# Substitutions in a minibinder against bacterial tRNA (cytidine(34)-2'-O)-methyltransferase

The target is a bacterial tRNA (cytidine(34)-2'-O)-methyltransferase.

Target sequence: MFNIALLWPQIPPNTGNIIRLCANIGCHLHLILPMGFSLQDKQLRRAGLDYHDLTHITQHQNFDAFMRYVQQHQRRPLLCTSKAGQRYDHVTFQASDTLLFGPETIEIPQTIMSMIPEKDRLRIPMQAGARCLNLANAVSVIAYEAWRQMDFIQGK

Starting binder: DLLEDIIYLRDRIAHLKRQRDALLAKGDAATDYDKGVIKFLSVNIARLEAELAAAIEEYERNQ

Predicted structure:
């Protein structure tokens, strides 16, 4: 099954919604430190999470640790960014994919961007002048397309 | 419990500040990655400081 990865998550409700999403669709969640909050944060807990929702989370100390992990496990990191030339619906998703999303409040550093080949960057199309999507919404859009391509395996 | 929230926020802010100070100590040796982490930490410290100030103010009103 594909996985989700968040670089430097800052906003507890967004991460809480994504943890719930990952539990509901059966994918593992990676959190790349630092985070702007603790997993015990009250705002995260208000997302209605239980201990089952938290059992499929891995934390990485930094981006290099995450990249070593994906290489060691032969996973393909795919970066969702508004700067990608490729639309997400033109990507053929695989079970070895790890879907990477950047921080909510700052631009991804160029050193991180340069580690992901352009062919492995994807964007959600939007109307001209539209605001960026909320992180949790962006994750949901990409995750459900990837899951749809896998014929919603284990879904009802 | 408002007092538990205040203690948590102070500890979290102190932890994030230590991380940021270590990166700031690099000066001109700081990489673009380091600068990204510094910016992330600064935004989060500011948010937590505002939360702490509000929590302290509410606690003092309830005394």
């Amino acid at each position: 099954m594909f996985n989700i990865a968040l670089l430097w998550p800052q906003i507890p409700p967004n991460t809480g919604n994504i943890i719930r999403l990952c539990a509901n669709i059966g994918c593992h969640l990676h959190l790349i430190l630092p985070m702007g909050f603790s997993l015990q944060d009250k705002q995260l807990r208000r997302a209605g999470l239980d201990y089952h929702d938290l059992t499929h989370i891995t934390q990485h100390q930094n981006f290099d640790a995450f990249m070593r992990y994906v290489q060691q496990h032969q996973r393909r990191p795919l970066l969702c960014t508004s700067k990608a030339g490729q639309r997400y619906d033109h990507v053929t998703f695989q079970a070895s994919d790890t879907l990477l999303f950047g921080p909510e409040t700052i631009e991804i550093p160029q050193t991180i961007m340069s580690m992901i080949p352009e062919k492995d960057r994807l964007r959600i199309p939007m109307q001209a002048g539209a605001r960026c999507l909320n992180l949790a919404n962006a994750v949901s859009v990409i995750a459900y397309e990837a899951w749809r391509q896998m014929d919603f395996i284990q879904g009802k | 419990d408002l007092l538990e929230d205040i203690i948590y926020l102070r500890d979290r802010i102190a932890h994030l500040k230590r991380q940021r100070d270590a990166l700031l100590a690099k000066g001109d040796a700081a990489t673009d990655y380091d600068k990204g982490v510094i910016k992330f930490l600064s935004v989060n410290i500011a948010r937590l400081e505002a939360e702490l100030a509000a929590a302290i103010e509410e606690y003092e009103r309830n005394q």

Every structure and outcome here comes from computational prediction, and none has been measured.

## V37W

Binder V37, on helix 2, rests against target W8 and P34. Predicted affinity falls far below that of the parent, meaning the best design so far, here the starting binder. The variant cannot be placed reliably on the target, plausibly because tryptophan is too bulky for the space valine fills. V37 stays.

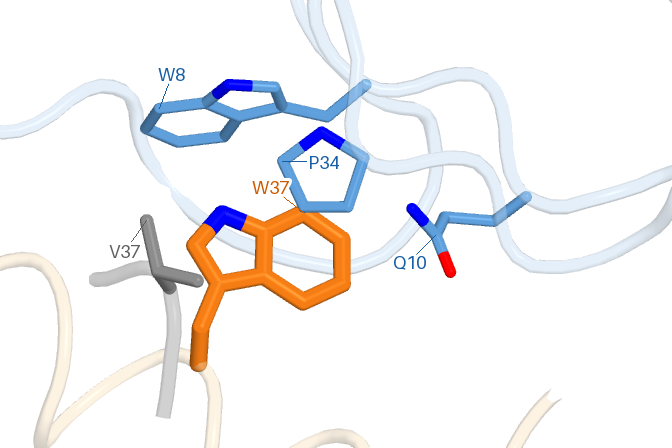
V37W beside target W8, Q10 and P34, with the old side chain gray, the new one orange and target residues blue. These views use one predicted model apiece and draw its polar contacts as dashes; the description keeps to bonds found in a majority of the models.

## Y8Q

Binder Y8, on helix 1, only grazes target F37, S38 and D41. Next to the parent, the Y8Q variant is predicted to bind about equally well, and is not kept. Glutamine brushes target Q43 and R46. Binder R12, H15 and Q19 gain contacts, perhaps offsetting a lost salt bridge between binder D5 and target K42.

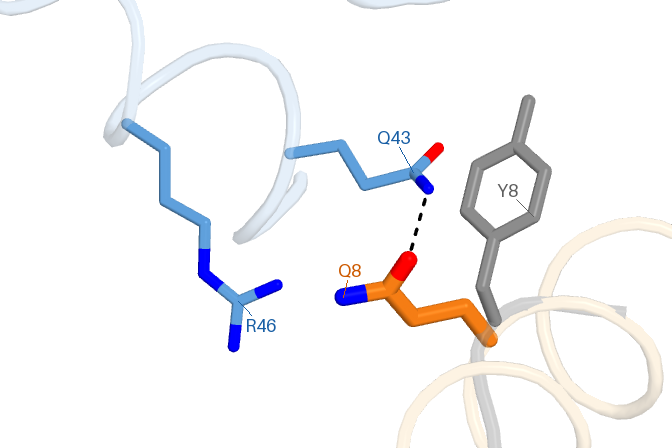
Y8Q near target Q43 and R46, with the old binder laid onto the new pose.

## L41P and R47H

On binder helix 2, L41 leans on target P34, while R47 skims target Q10 and G36. This pair is predicted to make a far worse binder, and is dropped. No dependable binding mode emerges. Proline probably disrupts the helix, though its effect cannot be separated from the histidine's.

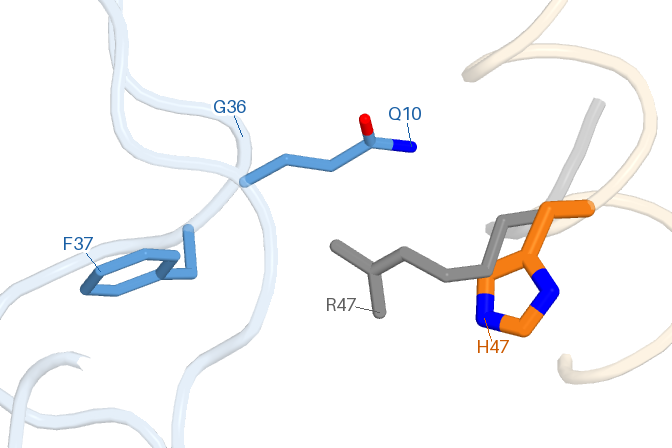
R47H near target Q10, G36 and F37, with the variant laid onto the parent's pose.

## R12V and V43S

Binder R12, on helix 1, hydrogen-bonds to the target backbone at M35 and F37; binder V43, on helix 2, lightly touches target Q10 and T105. The variant is expected to bind less strongly, so the parent stands. Its placement is uncertain. Valine's side chain cannot supply arginine's hydrogen bonds, but V43S may also contribute.

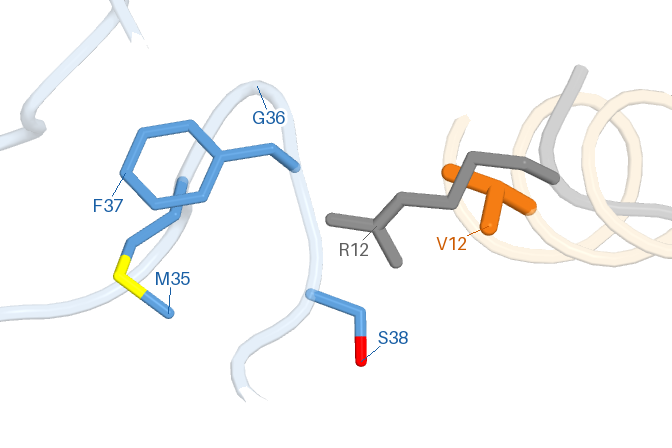
R12V with target M35, G36, F37 and S38.

## Y33T and R47T

Binder Y33, on helix 2, nestles among target W8, N62, F63 and I112 and hydrogen-bonds to the F63 backbone; binder R47 makes only glancing contact. With both substitutions, the binder is predicted to hold less tightly, and neither is kept. The model finds no convincing arrangement. Losing the well-connected tyrosine is the likelier cause, although this variant does not isolate it.

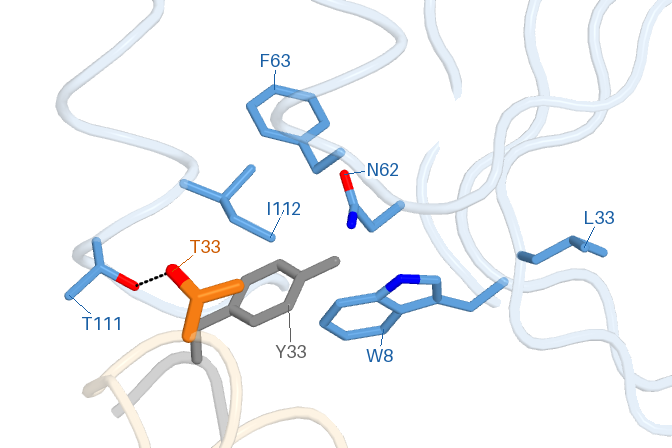
Y33T among target W8, L33, N62, F63, T111 and I112.

## D5E and D21A

On binder helix 1, D5 forms a salt bridge with target K42, and D21 has no lasting target contact. Together the substitutions make predicted binding stronger, and this variant becomes the parent.

Neither new residue steadily touches the target. Instead, binder Y8 settles against target Q43, and binder R12 gains hydrogen bonds to the target backbone at Q10 and G36. The helix may sit more favorably, but the contacts do not reveal why or which substitution matters.

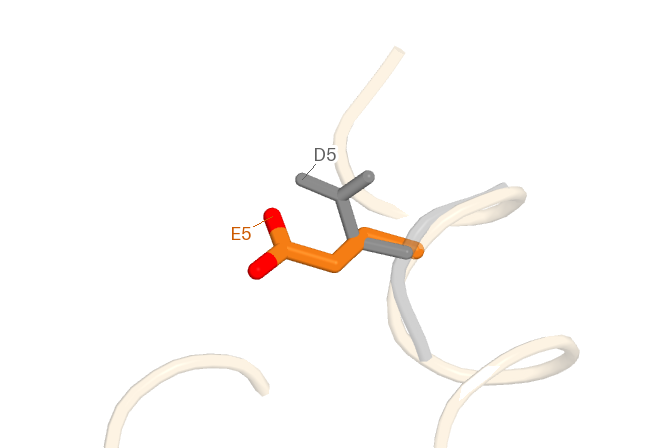
D5E with the old binder laid onto the new pose and no target residue close enough to draw.

## L16Y and F40N

Binder L16, on helix 1, touches target G36, while binder F40, on helix 2, lies against target W8, Q10, P34, P103 and I106. Predicted affinity shows no real departure from the parent, which is retained.

The binder shifts, with its Y16 hydrogen-bonding to the backbone of target M35 and its N40 to that of target W8. Binder E5 also pairs with target K42, while some contacts of binder Y8 and R12 disappear. New polar interactions may compensate for the missing phenyl ring.

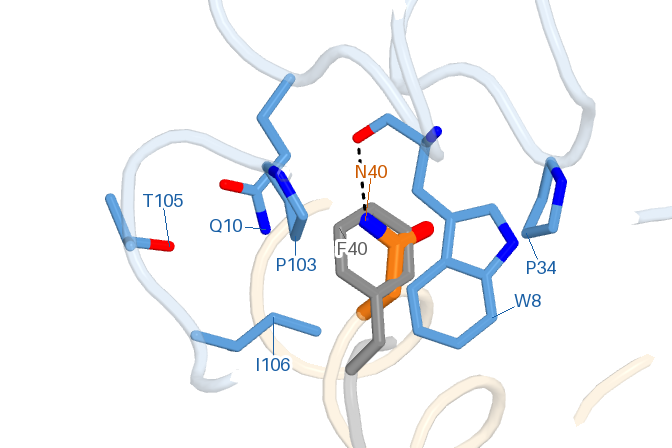
F40N with target W8, Q10, P34, P103, T105 and I106.

## A30K and D32E

Binder A30 sits in a loop without persistent target contact, and binder D32, on helix 2, just reaches target T111. Compared with the parent, this variant binds about equally well in the model, and is set aside. K30 finds no steady partner and E32 still only grazes T111, so both seem too peripheral to matter much.

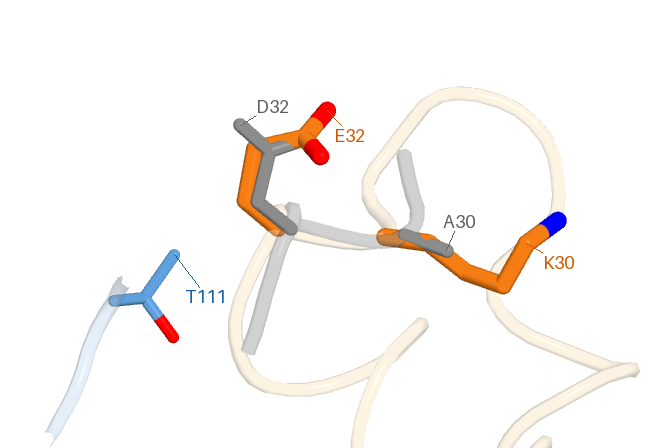
D32E and A30K with target T111.

## N44S

Binder N44, on helix 2, lies against target Q10 and T105 and hydrogen-bonds to the latter. The prediction for N44S is a far better binder, which becomes the parent.

Serine hydrogen-bonds to target Q10 instead. On helix 1, binder Y8 gains a hydrogen bond to the backbone of target S38, and binder R12 trades its bond to the target Q10 backbone for bonds at M35 and F37. The shorter polar side chain may let both helices seat better against the target's loops.

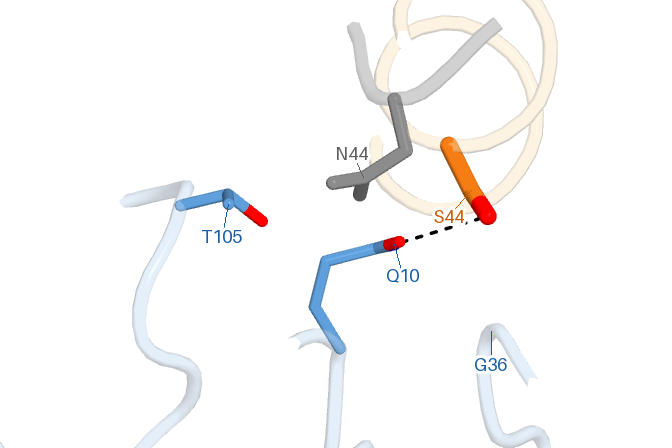
N44S with target Q10, G36 and T105.

## Y33N

Binder Y33 still contacts target W8, N62, F63 and I112 and bonds to the F63 backbone. The Y33N variant is expected to bind much less strongly, and is discarded. No trustworthy complex results. Asparagine can hydrogen-bond, but probably lacks the reach and broad nonpolar face this patch favors.

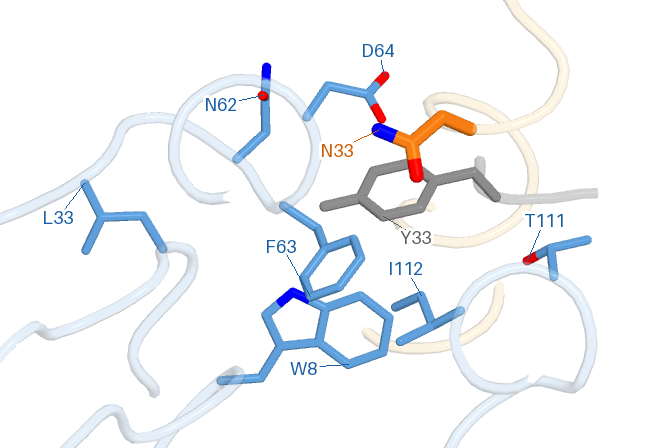
Y33N among target W8, L33, N62, F63, D64, T111 and I112.

## Y33S

This substitution keeps a hydroxyl at binder position 33 while removing the ring that lies against target W8 and I112. After Y33S, the binder is predicted to hold far less tightly, so tyrosine stays. Its position on the target is unresolved. A hydroxyl so close to the helix presumably cannot reach the backbone of target F63 or fill the vacated space.

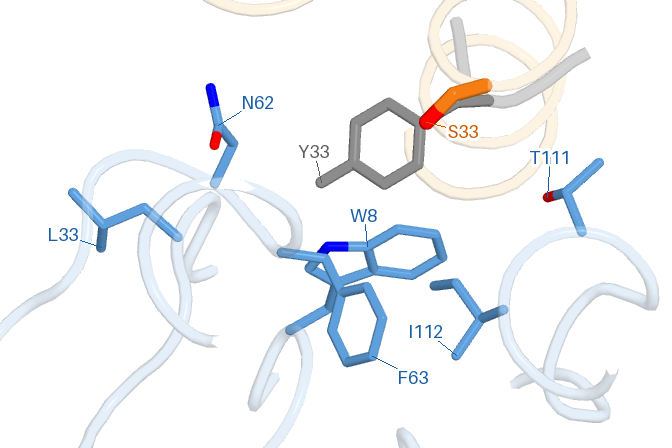
Y33S among target W8, L33, N62, F63, T111 and I112.

## R12Y

Binder R12 hydrogen-bonds to the target backbone at M35 and F37 and leans on F37. R12Y makes modelled binding much stronger, and is carried forward.

Tyrosine preserves both hydrogen bonds while spreading across target G36, F37 and S38. Binder Y8 also closes against target S38, and binder D1 gains a backbone hydrogen bond with target K42. A flat ring likely covers this loop better than flexible arginine, with less motion to give up on binding.

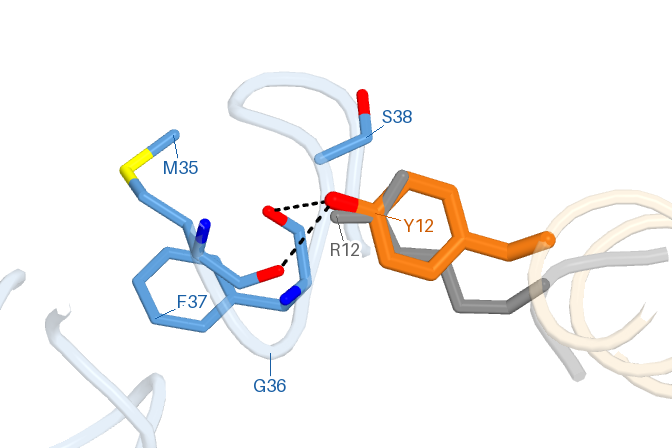
R12Y with target M35, G36, F37 and S38.

## Y33H

In the new parent, binder Y33 contacts target W8, F63, T111 and I112 and retains its bond to the F63 backbone. Computed affinity declines steeply with Y33H, which is not adopted. Histidine keeps only the I112 contact, although binder D32 now presses against target T111. Aromaticity alone seems insufficient when the ring is smaller and more polar.

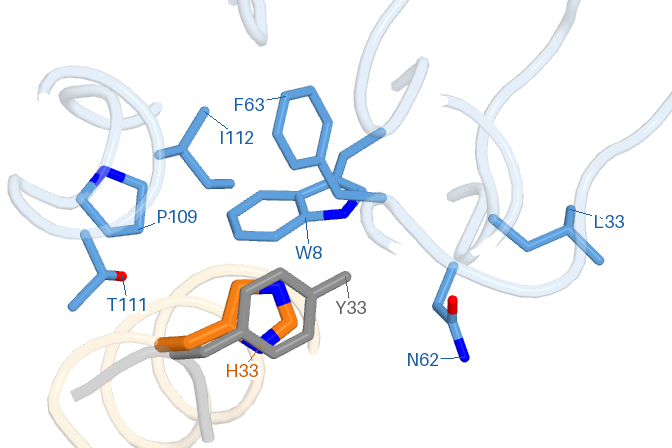
Y33H among target W8, L33, N62, F63, P109, T111 and I112.

## Y8F

Binder Y8 now rests on target S38 and D41, hydrogen-bonding to D41 and the S38 backbone. Against the parent, the Y8F variant is predicted to bind worse, so Y8 remains.

Phenylalanine touches target S38, Q40 and D41 but makes neither hydrogen bond, and binder Y12 and Y33 lose some packing. The hydroxyl appears useful here. Y8Q may have been tolerated because Y8 did not form these bonds in the starting binder.

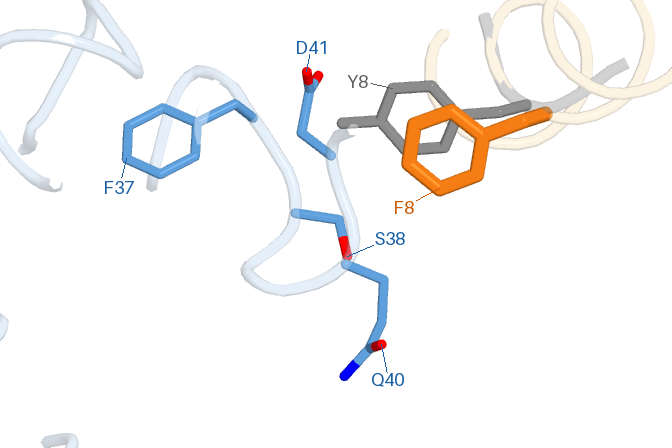
Y8F with target F37, S38, Q40 and D41.

## L41E

Binder L41 sits against target P34. L41E comes out as a roughly neutral change in the prediction, and the parent is unchanged. Glutamate only brushes P34, suggesting that this contact contributes little. That fits the idea that any harm from L41P comes from distorting the helix.

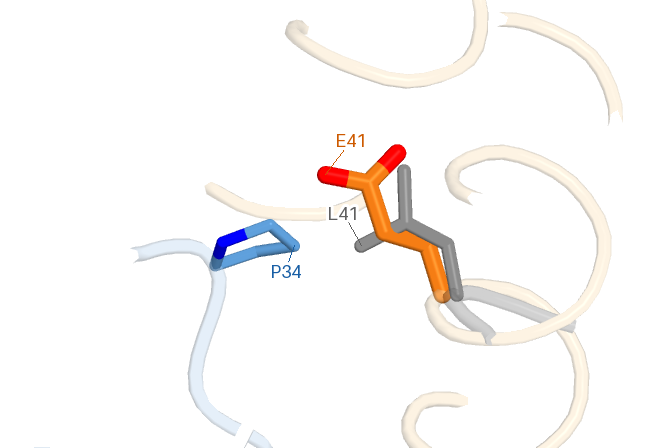
L41E beside target P34.

## V37L and F40M

Binder V37 meets target W8 and P34, while binder F40 spans target W8 to Q10 and P34 to G36. The variant is expected to bind far less strongly, and is rejected.

Leucine keeps valine's partners, but methionine loses target P9, M35 and G36 while picking up I106. Binder D1 and R47 also lose contacts. Crowding at position 37 would agree with V37W, and the lost ring may matter too, but neither substitution is tested alone.

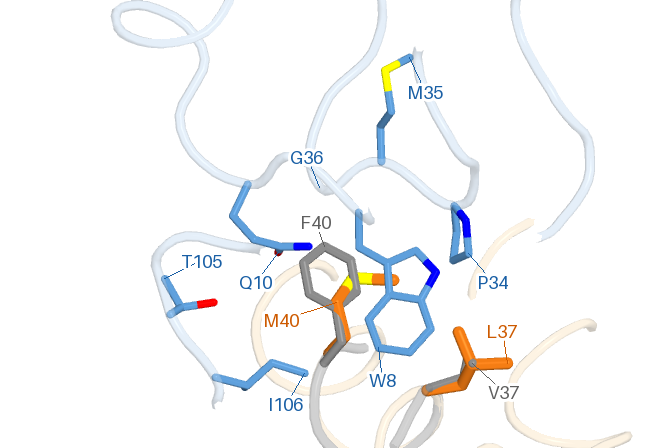
F40M and V37L with target W8, Q10, P34, M35, G36, T105 and I106.

## L16I and Y33N

Binder L16 now barely reaches target M35, while binder Y33 occupies the patch around target W8 and F63. Following these substitutions, the binder is predicted to attach less tightly, and the parent stays. I16 has no stable target contact, and N33 merely skims target W8, T111 and I112. Y33N probably drives the decline, given its effect alone in an earlier parent.

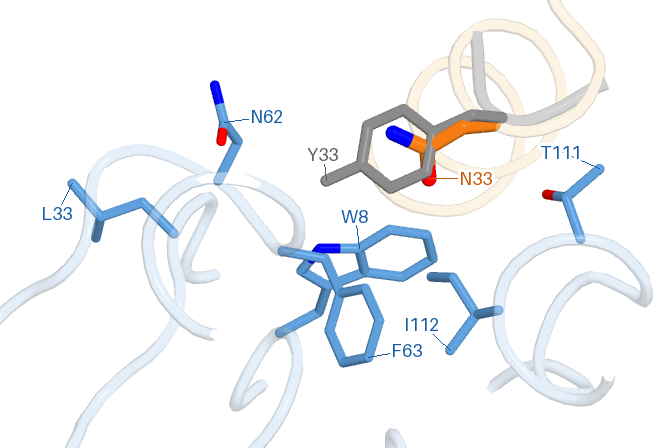
Y33N with target W8, L33, N62, F63, T111 and I112.

## Y33H and R47N

Binder Y33 bonds to the backbone of target F63, and binder R47 now lies against target Q10. Replacing both makes predicted binding much weaker, and neither substitution is kept. The model cannot settle on a reliable complex. Y33H alone causes a large decline, so the contribution of R47N is unclear.

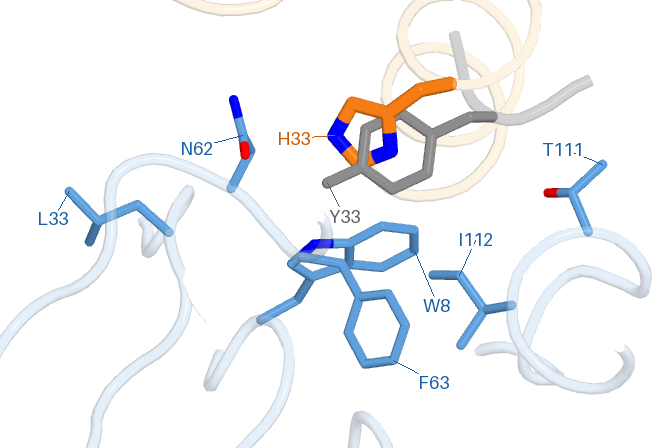
Y33H with target W8, L33, N62, F63, T111 and I112.

## What this target wants from a binder

The best design carries D5E, R12Y, D21A and N44S. It is predicted to bind far better than the starting binder, with a confidently modelled interface.

Final sequence: DLLEEIIYLRDYIAHLKRQRAALLAKGDAATDYDKGVIKFLSVSIARLEAELAAAIEEYERNQ

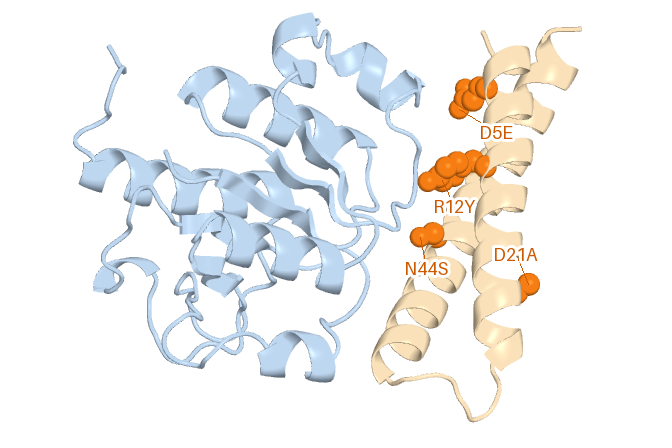
The whole final complex, with the target pale blue, the binder pale orange and side chains that differ from the start as orange spheres.

The predictions favor tyrosines that combine ring packing with hydrogen bonds to the target backbone. Binder Y33 does this at target F63, binder Y12 along target M35 to S38, and binder Y8 at target S38, with a further bond to D41.

On binder helix 2, they favor a small polar serine at 44 facing target Q10 and a compact valine at 37 against target W8 and P34. Binder F40 bridges two target loops, although asparagine is tolerated there alongside L16Y in a shifted pose. Binder positions 30 and 32 look permissive, and 41 accepts glutamate. D5E and D21A are supported only as a pair.

The predictions argue against shrinking binder Y33, removing the hydroxyl of Y8 once it is engaged, or adding bulk at 37, and probably against putting proline within helix 2.